Interviewer: How does a small binder cover a site where oily side chains sit close to charged ones, without burying a charge or crowding the surface? The target is an eCIS core domain-containing protein from Flavihumibacter.

Its sequence is: MSDVYHIKENSIWAKLAAKRMKAEKLAMVLGNTIHLHNTSYQEMLQNRRWLRHELAHVQQFQHYGWVRFLLLYLVESIKRGYYNNRFEVEAREAEQDFSLEQRYTFQPRWGQESQVA

The starting design, a 67-residue minibinder, is: DPDEQAARGISTIARLVRRVVSRLTGEPPTARNAVRYISRAFRRLGREFPPMGENFLAFLEIQAARE

Predicted starting complex, target first:
């Protein structure tokens, strides 16, 4: 059995981040949950490349834990910026890694359905 | 609730960041000082804030408003 992740639609944290970045829609991972603003869990699950990108962040949270990962991520962002942050580079590389999908199982919550994926 | 879990995690990190910035700058470990330092570092480097960095700033700004 693989590890689980969740997708939280209408996330207050994703909304705050999107507002500050002036982005129309946003996905961001915190812990084992992909937080969404202005998009649906169906759209996330249908876009396999985008999903793998976010699952890379779920894996990073799982590997380092909350405290270490967020500190390392902040340091990398200061040193190299968002795009060249090594954790973002890893996530973009993970878009081509189909095995990542096999390591994680979507666990629906808040009225979501598991068969959408 | 994932929003509540995220709030607890971000709050823990925000407290650590305030202390680290305080030690680096010699200023009190306030949310306002942390926001100023982090924003200045990103602006100086011409960098966009990542989504997780924006959440840290938003949380710290809320705390600064209560100071």
């Amino acid at each position: 059995m693989s590890d689980v992740y969740h997708i939280k639609e209408n996330s207050i944290w994703a909304k705050l981040a999107a507002k500050r970045m002036k982005a129309e829609k946003l996905a961001m991972v915190l812990g084992n949950t992909i937080h969404l603003h202005n998009t649906s869990y169906q759209e996330m699950l249908q876009n396999r490349r985008w999903l793998r990108h976010e699952l890379a962040h779920v894996q990073q949270f799982q590997h380092y834990g909350w405290v270490r990962f967020l500190l390392l991520y902040l340091v990398e962002s200061i040193k190299r910026g968002y795009y060249n942050n090594r954790f973002e580079v890893e996530a973009r590389e993970a878009e081509q890694d189909f095995s990542l999908e096999q390591r994680y199982t979507f666990q629906p919550r808040w009225g979501q359905e598991s068969q959408v994926a | 609730d994932p929003d509540e879990q995220a709030a607890r995690g971000i709050s823990t990190i925000a407290r650590l960041v305030r202390r680290v910035v305080s030690r680096l700058t010699g200023e009190p470990p306030t949310a306002r000082n942390a926001v100023r330092y982090i924003s200045r570092a990103f602006r100086r480097l011409g960098r966009e804030f990542p989504p997780m960095g924006e959440n840290f700033l938003a949380f710290l700004e809320i705390q600064a408003a209560r100071e």

Designer: The binder meets it with three helices and a loop. Every structure and binding verdict here is a prediction, unsupported by experiment. Each candidate is compared with the best design so far, the reference.

Interviewer: The binder's F56, in helix 3, has no steady target contact. Does F56D improve or worsen binding?

Designer: It worsens predicted binding, and no reliable bound arrangement emerges. A charge in place of this ring may disturb the binder's own packing.

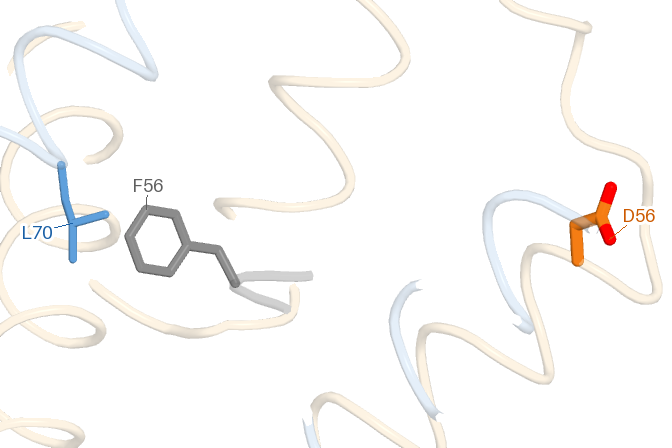
F56D laid onto the reference's pose near target L70, with the old side chain gray, the new orange and target residues blue. Throughout, dashed lines are the polar contacts of just the one model drawn; the description keeps to bonds found in a majority of the models.

Interviewer: L16 in helix 1 rests on target L71. Suppose it becomes methionine, L16M. What happens?

Designer: Probably little change. Methionine reaches target V67 as well, but the extra contact brings no evident benefit, so leucine stays.

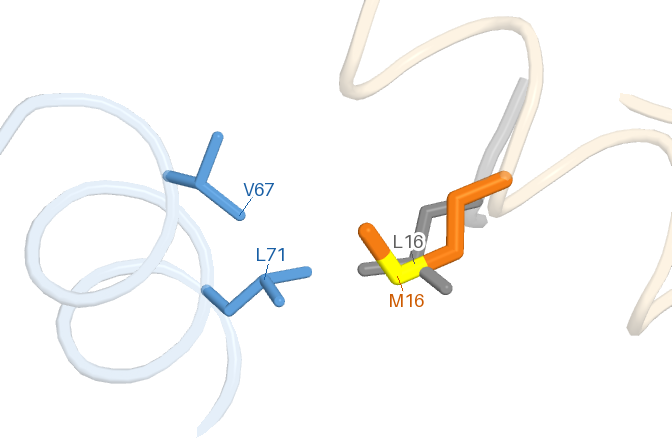
L16M beside target V67 and L71.

Interviewer: Back at the binder's F56, with no regular target partner, what does F56Y do to the strength of the complex?

Designer: Nothing notable is predicted. Tyrosine finds no steady partner either, and the binder's P51 loses target L26. Keeping a ring plausibly preserves the binder's packing.

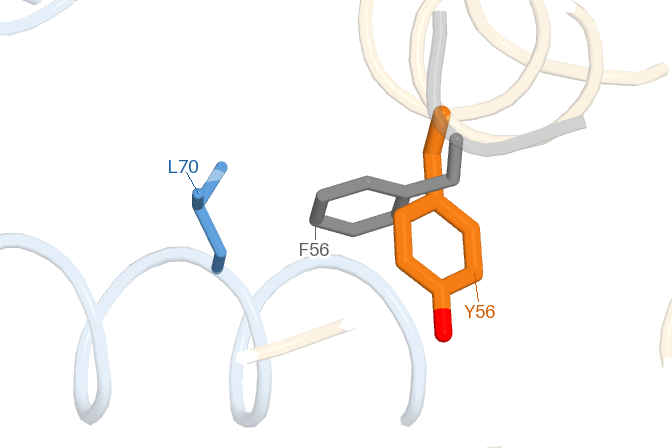
F56Y near target L70.

Interviewer: The binder's loop residue P50 lies against target Y73, S77 and Y82. Is P50G a gain, a loss or neutral?

Designer: A large predicted gain, and it becomes the reference. Glycine only grazes target M21 and Y82, while the binder's A58 gains target R20 and its E54 loses target A17. Removing the ring may relieve crowding or let the backbone turn more comfortably into helix 3.

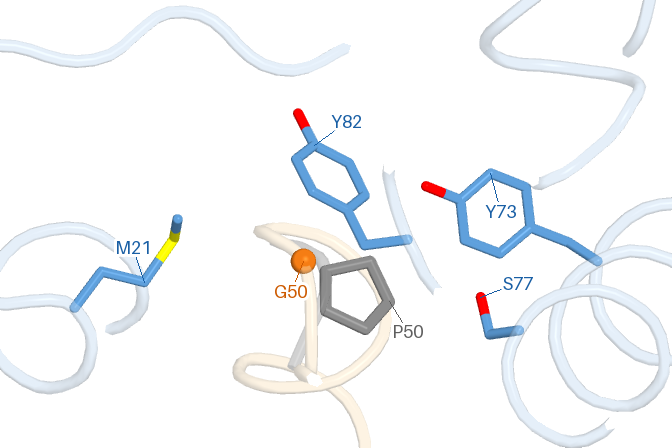
P50G among target M21, Y73, S77 and Y82.

Interviewer: F59 in helix 3 leans on target W13. What would you expect from F59R?

Designer: Probably weaker binding. Arginine still meets W13, but the binder's D3 loses its packing and backbone hydrogen bond there, though contacts form elsewhere. A charged group seems a poor neighbour for this tryptophan.

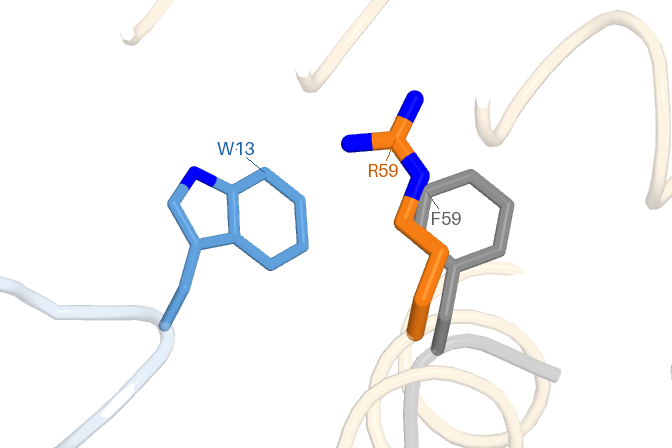
F59R beside target W13.

Interviewer: I13 in helix 1 contacts target V67, L70 and L71. Is I13A harmful or helpful?

Designer: Helpful, by prediction, and it joins the reference. Alanine keeps only L70, but the binder's I38 and F56 now reach target L74, and its D3 hydrogen-bonds to target S11. A smaller side chain may let the helices settle closer.

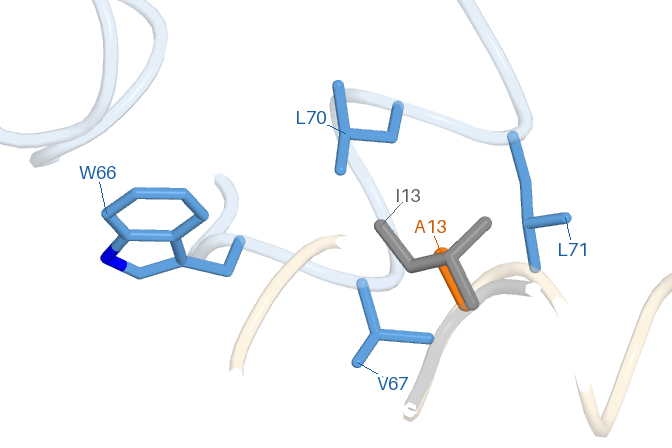
I13A facing target W66, V67, L70 and L71.

Interviewer: M52 in helix 3 nestles among target F61, F69, L70 and Y73. Does M52S improve or worsen binding?

Designer: It worsens it in the model. Serine retains only Y73, and is probably too short and polar to fill this largely aromatic pocket.

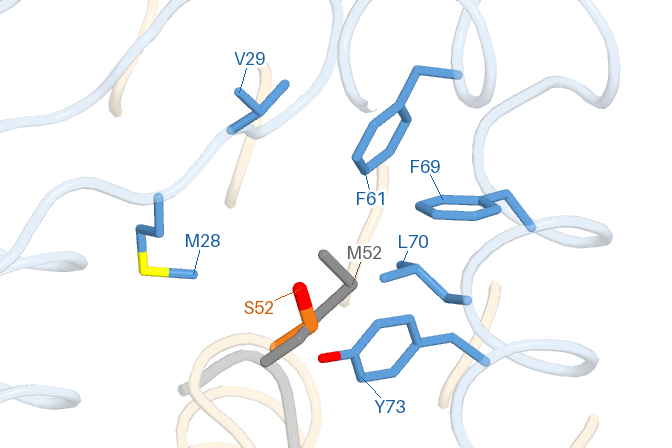
M52S with target F61, F69, L70 and Y73.

Interviewer: D3 in helix 1 forms a salt bridge with target K8, hydrogen-bonds to S11 and W13, and touches I12. Suppose D3Y is introduced?

Designer: Binding would probably weaken. Tyrosine lies against target K8, S11 and W13 without those polar bonds, and its bulk apparently cannot repay their loss.

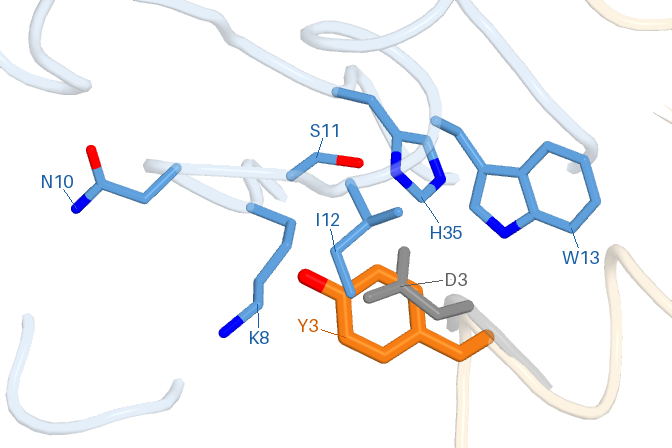
D3Y near target K8, S11, I12 and W13.

Interviewer: In helix 1, P2 touches target K8, T33 and W110, while A6 touches target W13, L30 and W66. What do P2Y and A6Y together do to the complex?

Designer: They are predicted to weaken it greatly. Y2 trades target T33 for H35, Y6 keeps the same partners, and the binder's D3 loses its hydrogen bonds to target S11 and W13. The added bulk may displace the helix tip, though neither swap can be blamed alone.

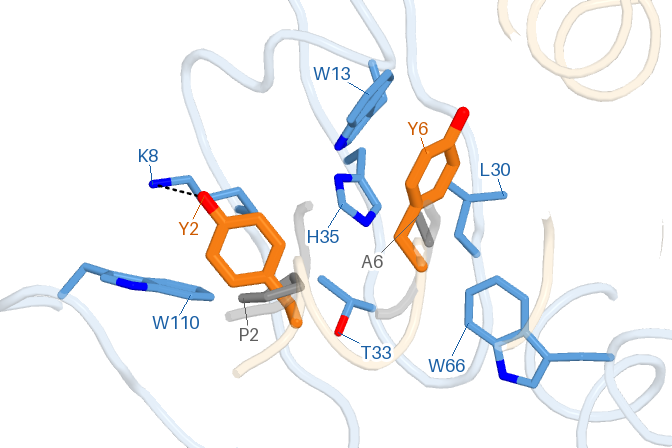
P2Y and A6Y with target K8, W13, L30, T33, H35, W66 and W110.

Interviewer: Take that same P2, on target K8, T33 and W110, with helix 1's L24, which has no steady contact. Label P2D plus L24E as gain, loss or neutral.

Designer: A predicted loss. D2 gains a salt bridge to target R109 but leaves W110, and the binder's A6 loses target W66. E24 remains unengaged. Lost packing may outweigh the new charge pair, but the two swaps' effects cannot be separated.

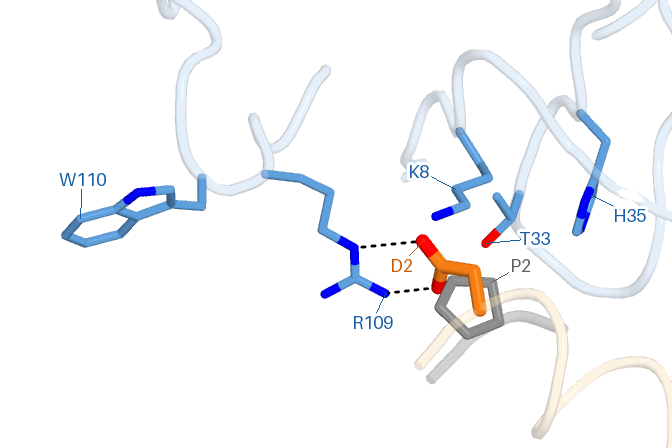
P2D near target K8, T33, R109 and W110.

Interviewer: A41 in helix 2 just brushes target I78. What, if anything, do you expect from A41I?

Designer: Probably nothing. Isoleucine settles onto I78, but the binder's L45 comes off it and its I38 leaves target L74, which looks like an even trade.

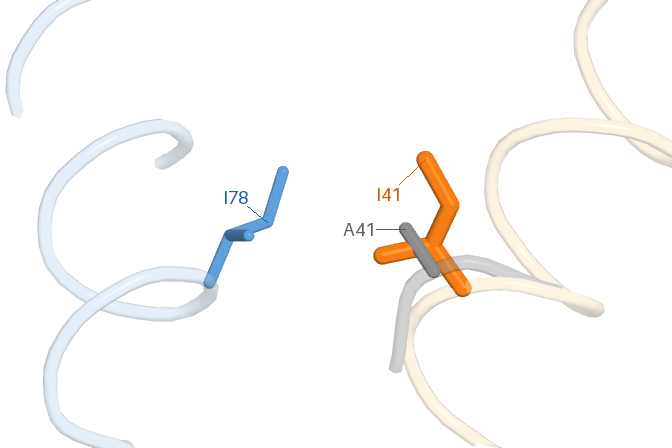
A41I beside target I78.

Interviewer: The binder's loop residue F49 skims target S77 and Y82. N55 in helix 3 touches target W13 and M28 and hydrogen-bonds to the W13 backbone. Is F49P with N55A harmful or helpful?

Designer: Very helpful, the prediction says, and both enter the reference. P49's backbone hydrogen-bonds to target S77, and the binder's E48 pairs backbone to backbone with target Y82. A55 keeps only M28, while the binder's M52 gains target M28 and H57 and gives up L70. Proline may steady the loop and alanine may make room, outweighing some lost hydrogen bonds, but the credit belongs to the pair.

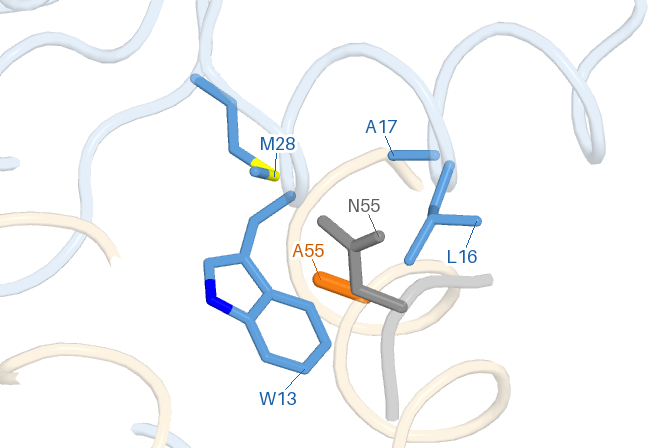
N55A among target W13, L16, A17 and M28.

Interviewer: The binder's G50 now lightly touches target M21, Y73, S77 and Y82. Does G50K improve or worsen binding?

Designer: It worsens computed binding. Lysine rests on Y82, but the binder's E48 loses its backbone bond there, and its I38 and F42 leave target L74. Like the comparison with proline, this suggests the turn needs glycine's small size or backbone freedom.

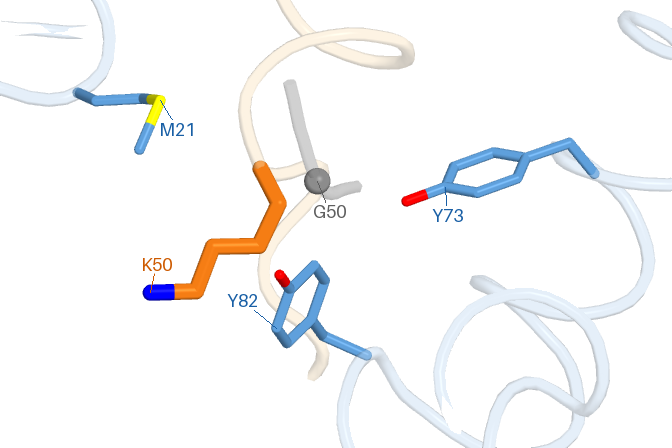
G50K near target M21, Y73 and Y82.

Interviewer: V17 in helix 1 scarcely reaches target L71. Suppose V17I is introduced?

Designer: Little change is expected. Isoleucine makes fuller contact with L71, but gains and losses elsewhere seem to cancel.

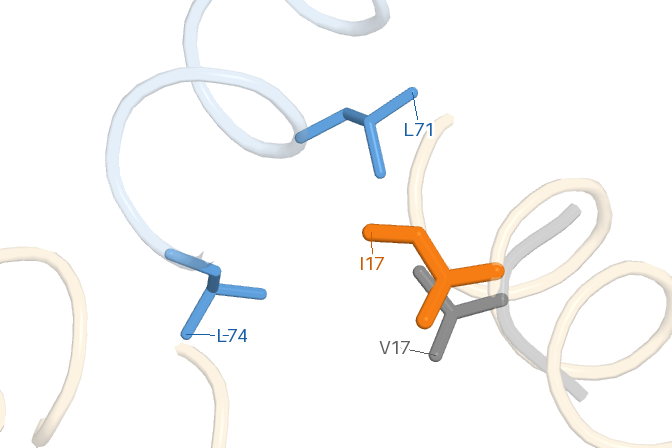
V17I beside target L71 and L74.

Interviewer: Q5 in helix 1 lies on target W66. What does Q5T do to the strength of the complex?

Designer: Nothing notable in the model. The shorter threonine hardly reaches W66, and the binder's D3 loses its salt bridge to target K8, suggesting neither contact is essential.

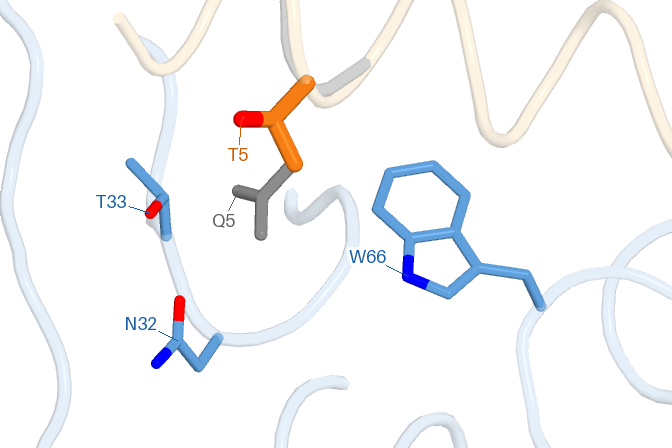
Q5T near target N32, T33 and W66.

Interviewer: Return to the binder's F59, against target W13. Is F59W a gain, a loss or neutral?

Designer: Neutral, as modelled. The larger ring meets the same tryptophan and finds no further partner.

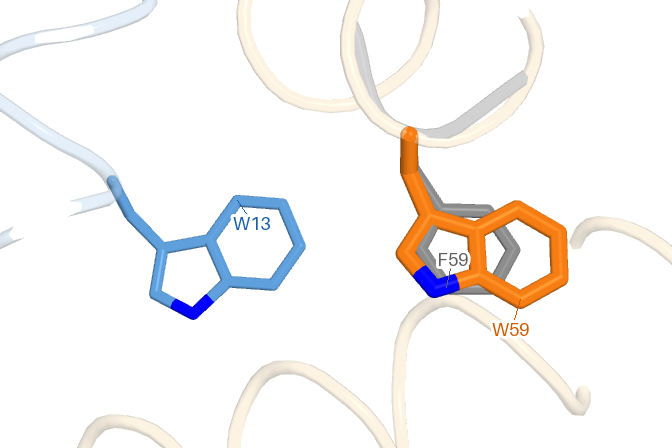
F59W beside target W13.

Interviewer: And what would you expect from F59L at that same contact?

Designer: Probably no change. Leucine also sits against target W13. Taken with tryptophan and arginine, this suggests hydrophobic character matters more here than an aromatic ring.

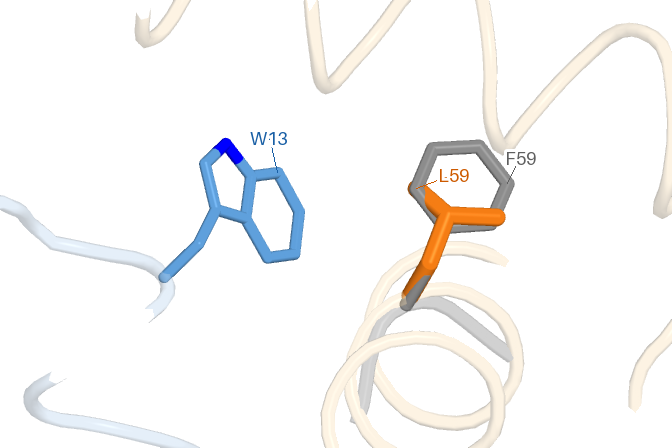
F59L beside target W13.

Interviewer: In helix 1, D3 has its polar bonds to target K8, S11 and W13, and I10 touches target W13 and L30. Is D3F with I10F harmful or helpful?

Designer: Neither, by prediction. F3 keeps target I12 and W13, including the backbone hydrogen bond, but loses K8 and S11. F10 adds target W66 and L70. That packing may offset the lost polar bonds, though neither swap is seen alone.

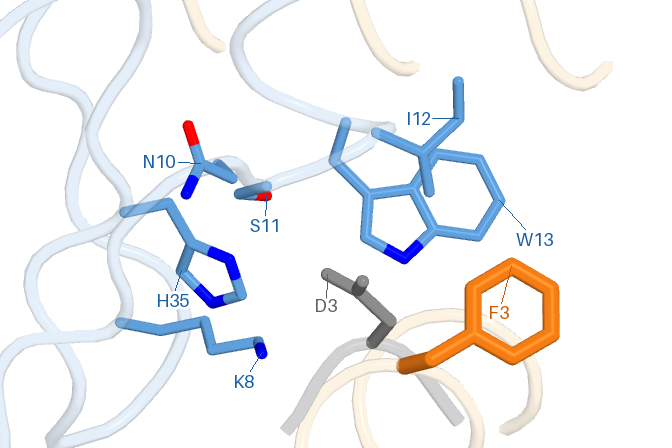
D3F near target K8, S11, I12 and W13.

Interviewer: A7 in helix 1 also touches target W13. Does A7Y improve or worsen binding?

Designer: Neither; the prediction looks neutral. Tyrosine still contacts only W13, so its extra surface apparently goes unused.

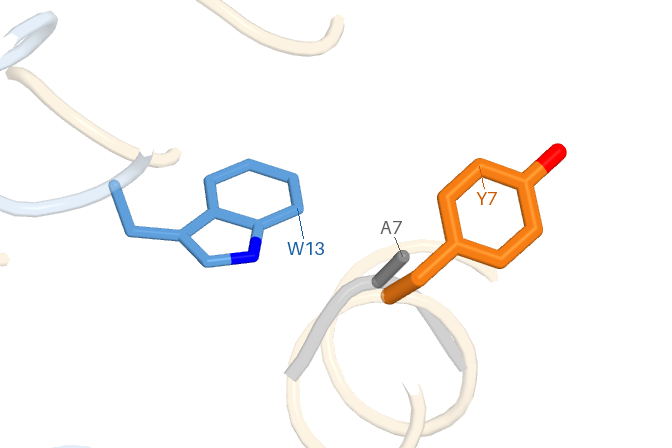
A7Y beside target W13.

Interviewer: Which candidate ranks best overall?

Designer: The one carrying I13A, F49P, P50G and N55A, predicted to bind far better than the start, with a confidently modelled interface.

Its sequence is: DPDEQAARGISTAARLVRRVVSRLTGEPPTARNAVRYISRAFRRLGREPGPMGEAFLAFLEIQAARE

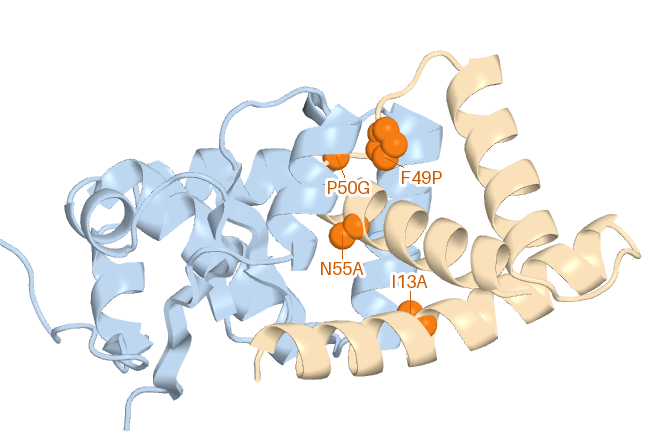
The final complex, with the target pale blue, the binder pale orange and side chains that differ from the start as orange spheres.

Interviewer: So what does this target want from a binder?

Designer: The predictions favor hydrophobic coverage with little crowding. The binder's M52 fills the pocket at target F61, F69 and Y73. Its A6, I10 and a hydrophobic residue at 59 surround target W13, while helix 2 covers target L74 and I78. Polar contacts complete the fit: binder D3 with target K8 and S11, binder E54 and E61 with target R20, and the loop backbone with target S77 and Y82.

On the binder, they also favor alanine at 13, glycine at 50, proline at 49 together with alanine at 55, and a ring at 56. They count against aspartate at 56, arginine at 59, a short polar residue at 52, tyrosine at 3, and either paired swap that replaces P2. Simply enlarging side chains brings no predicted benefit here.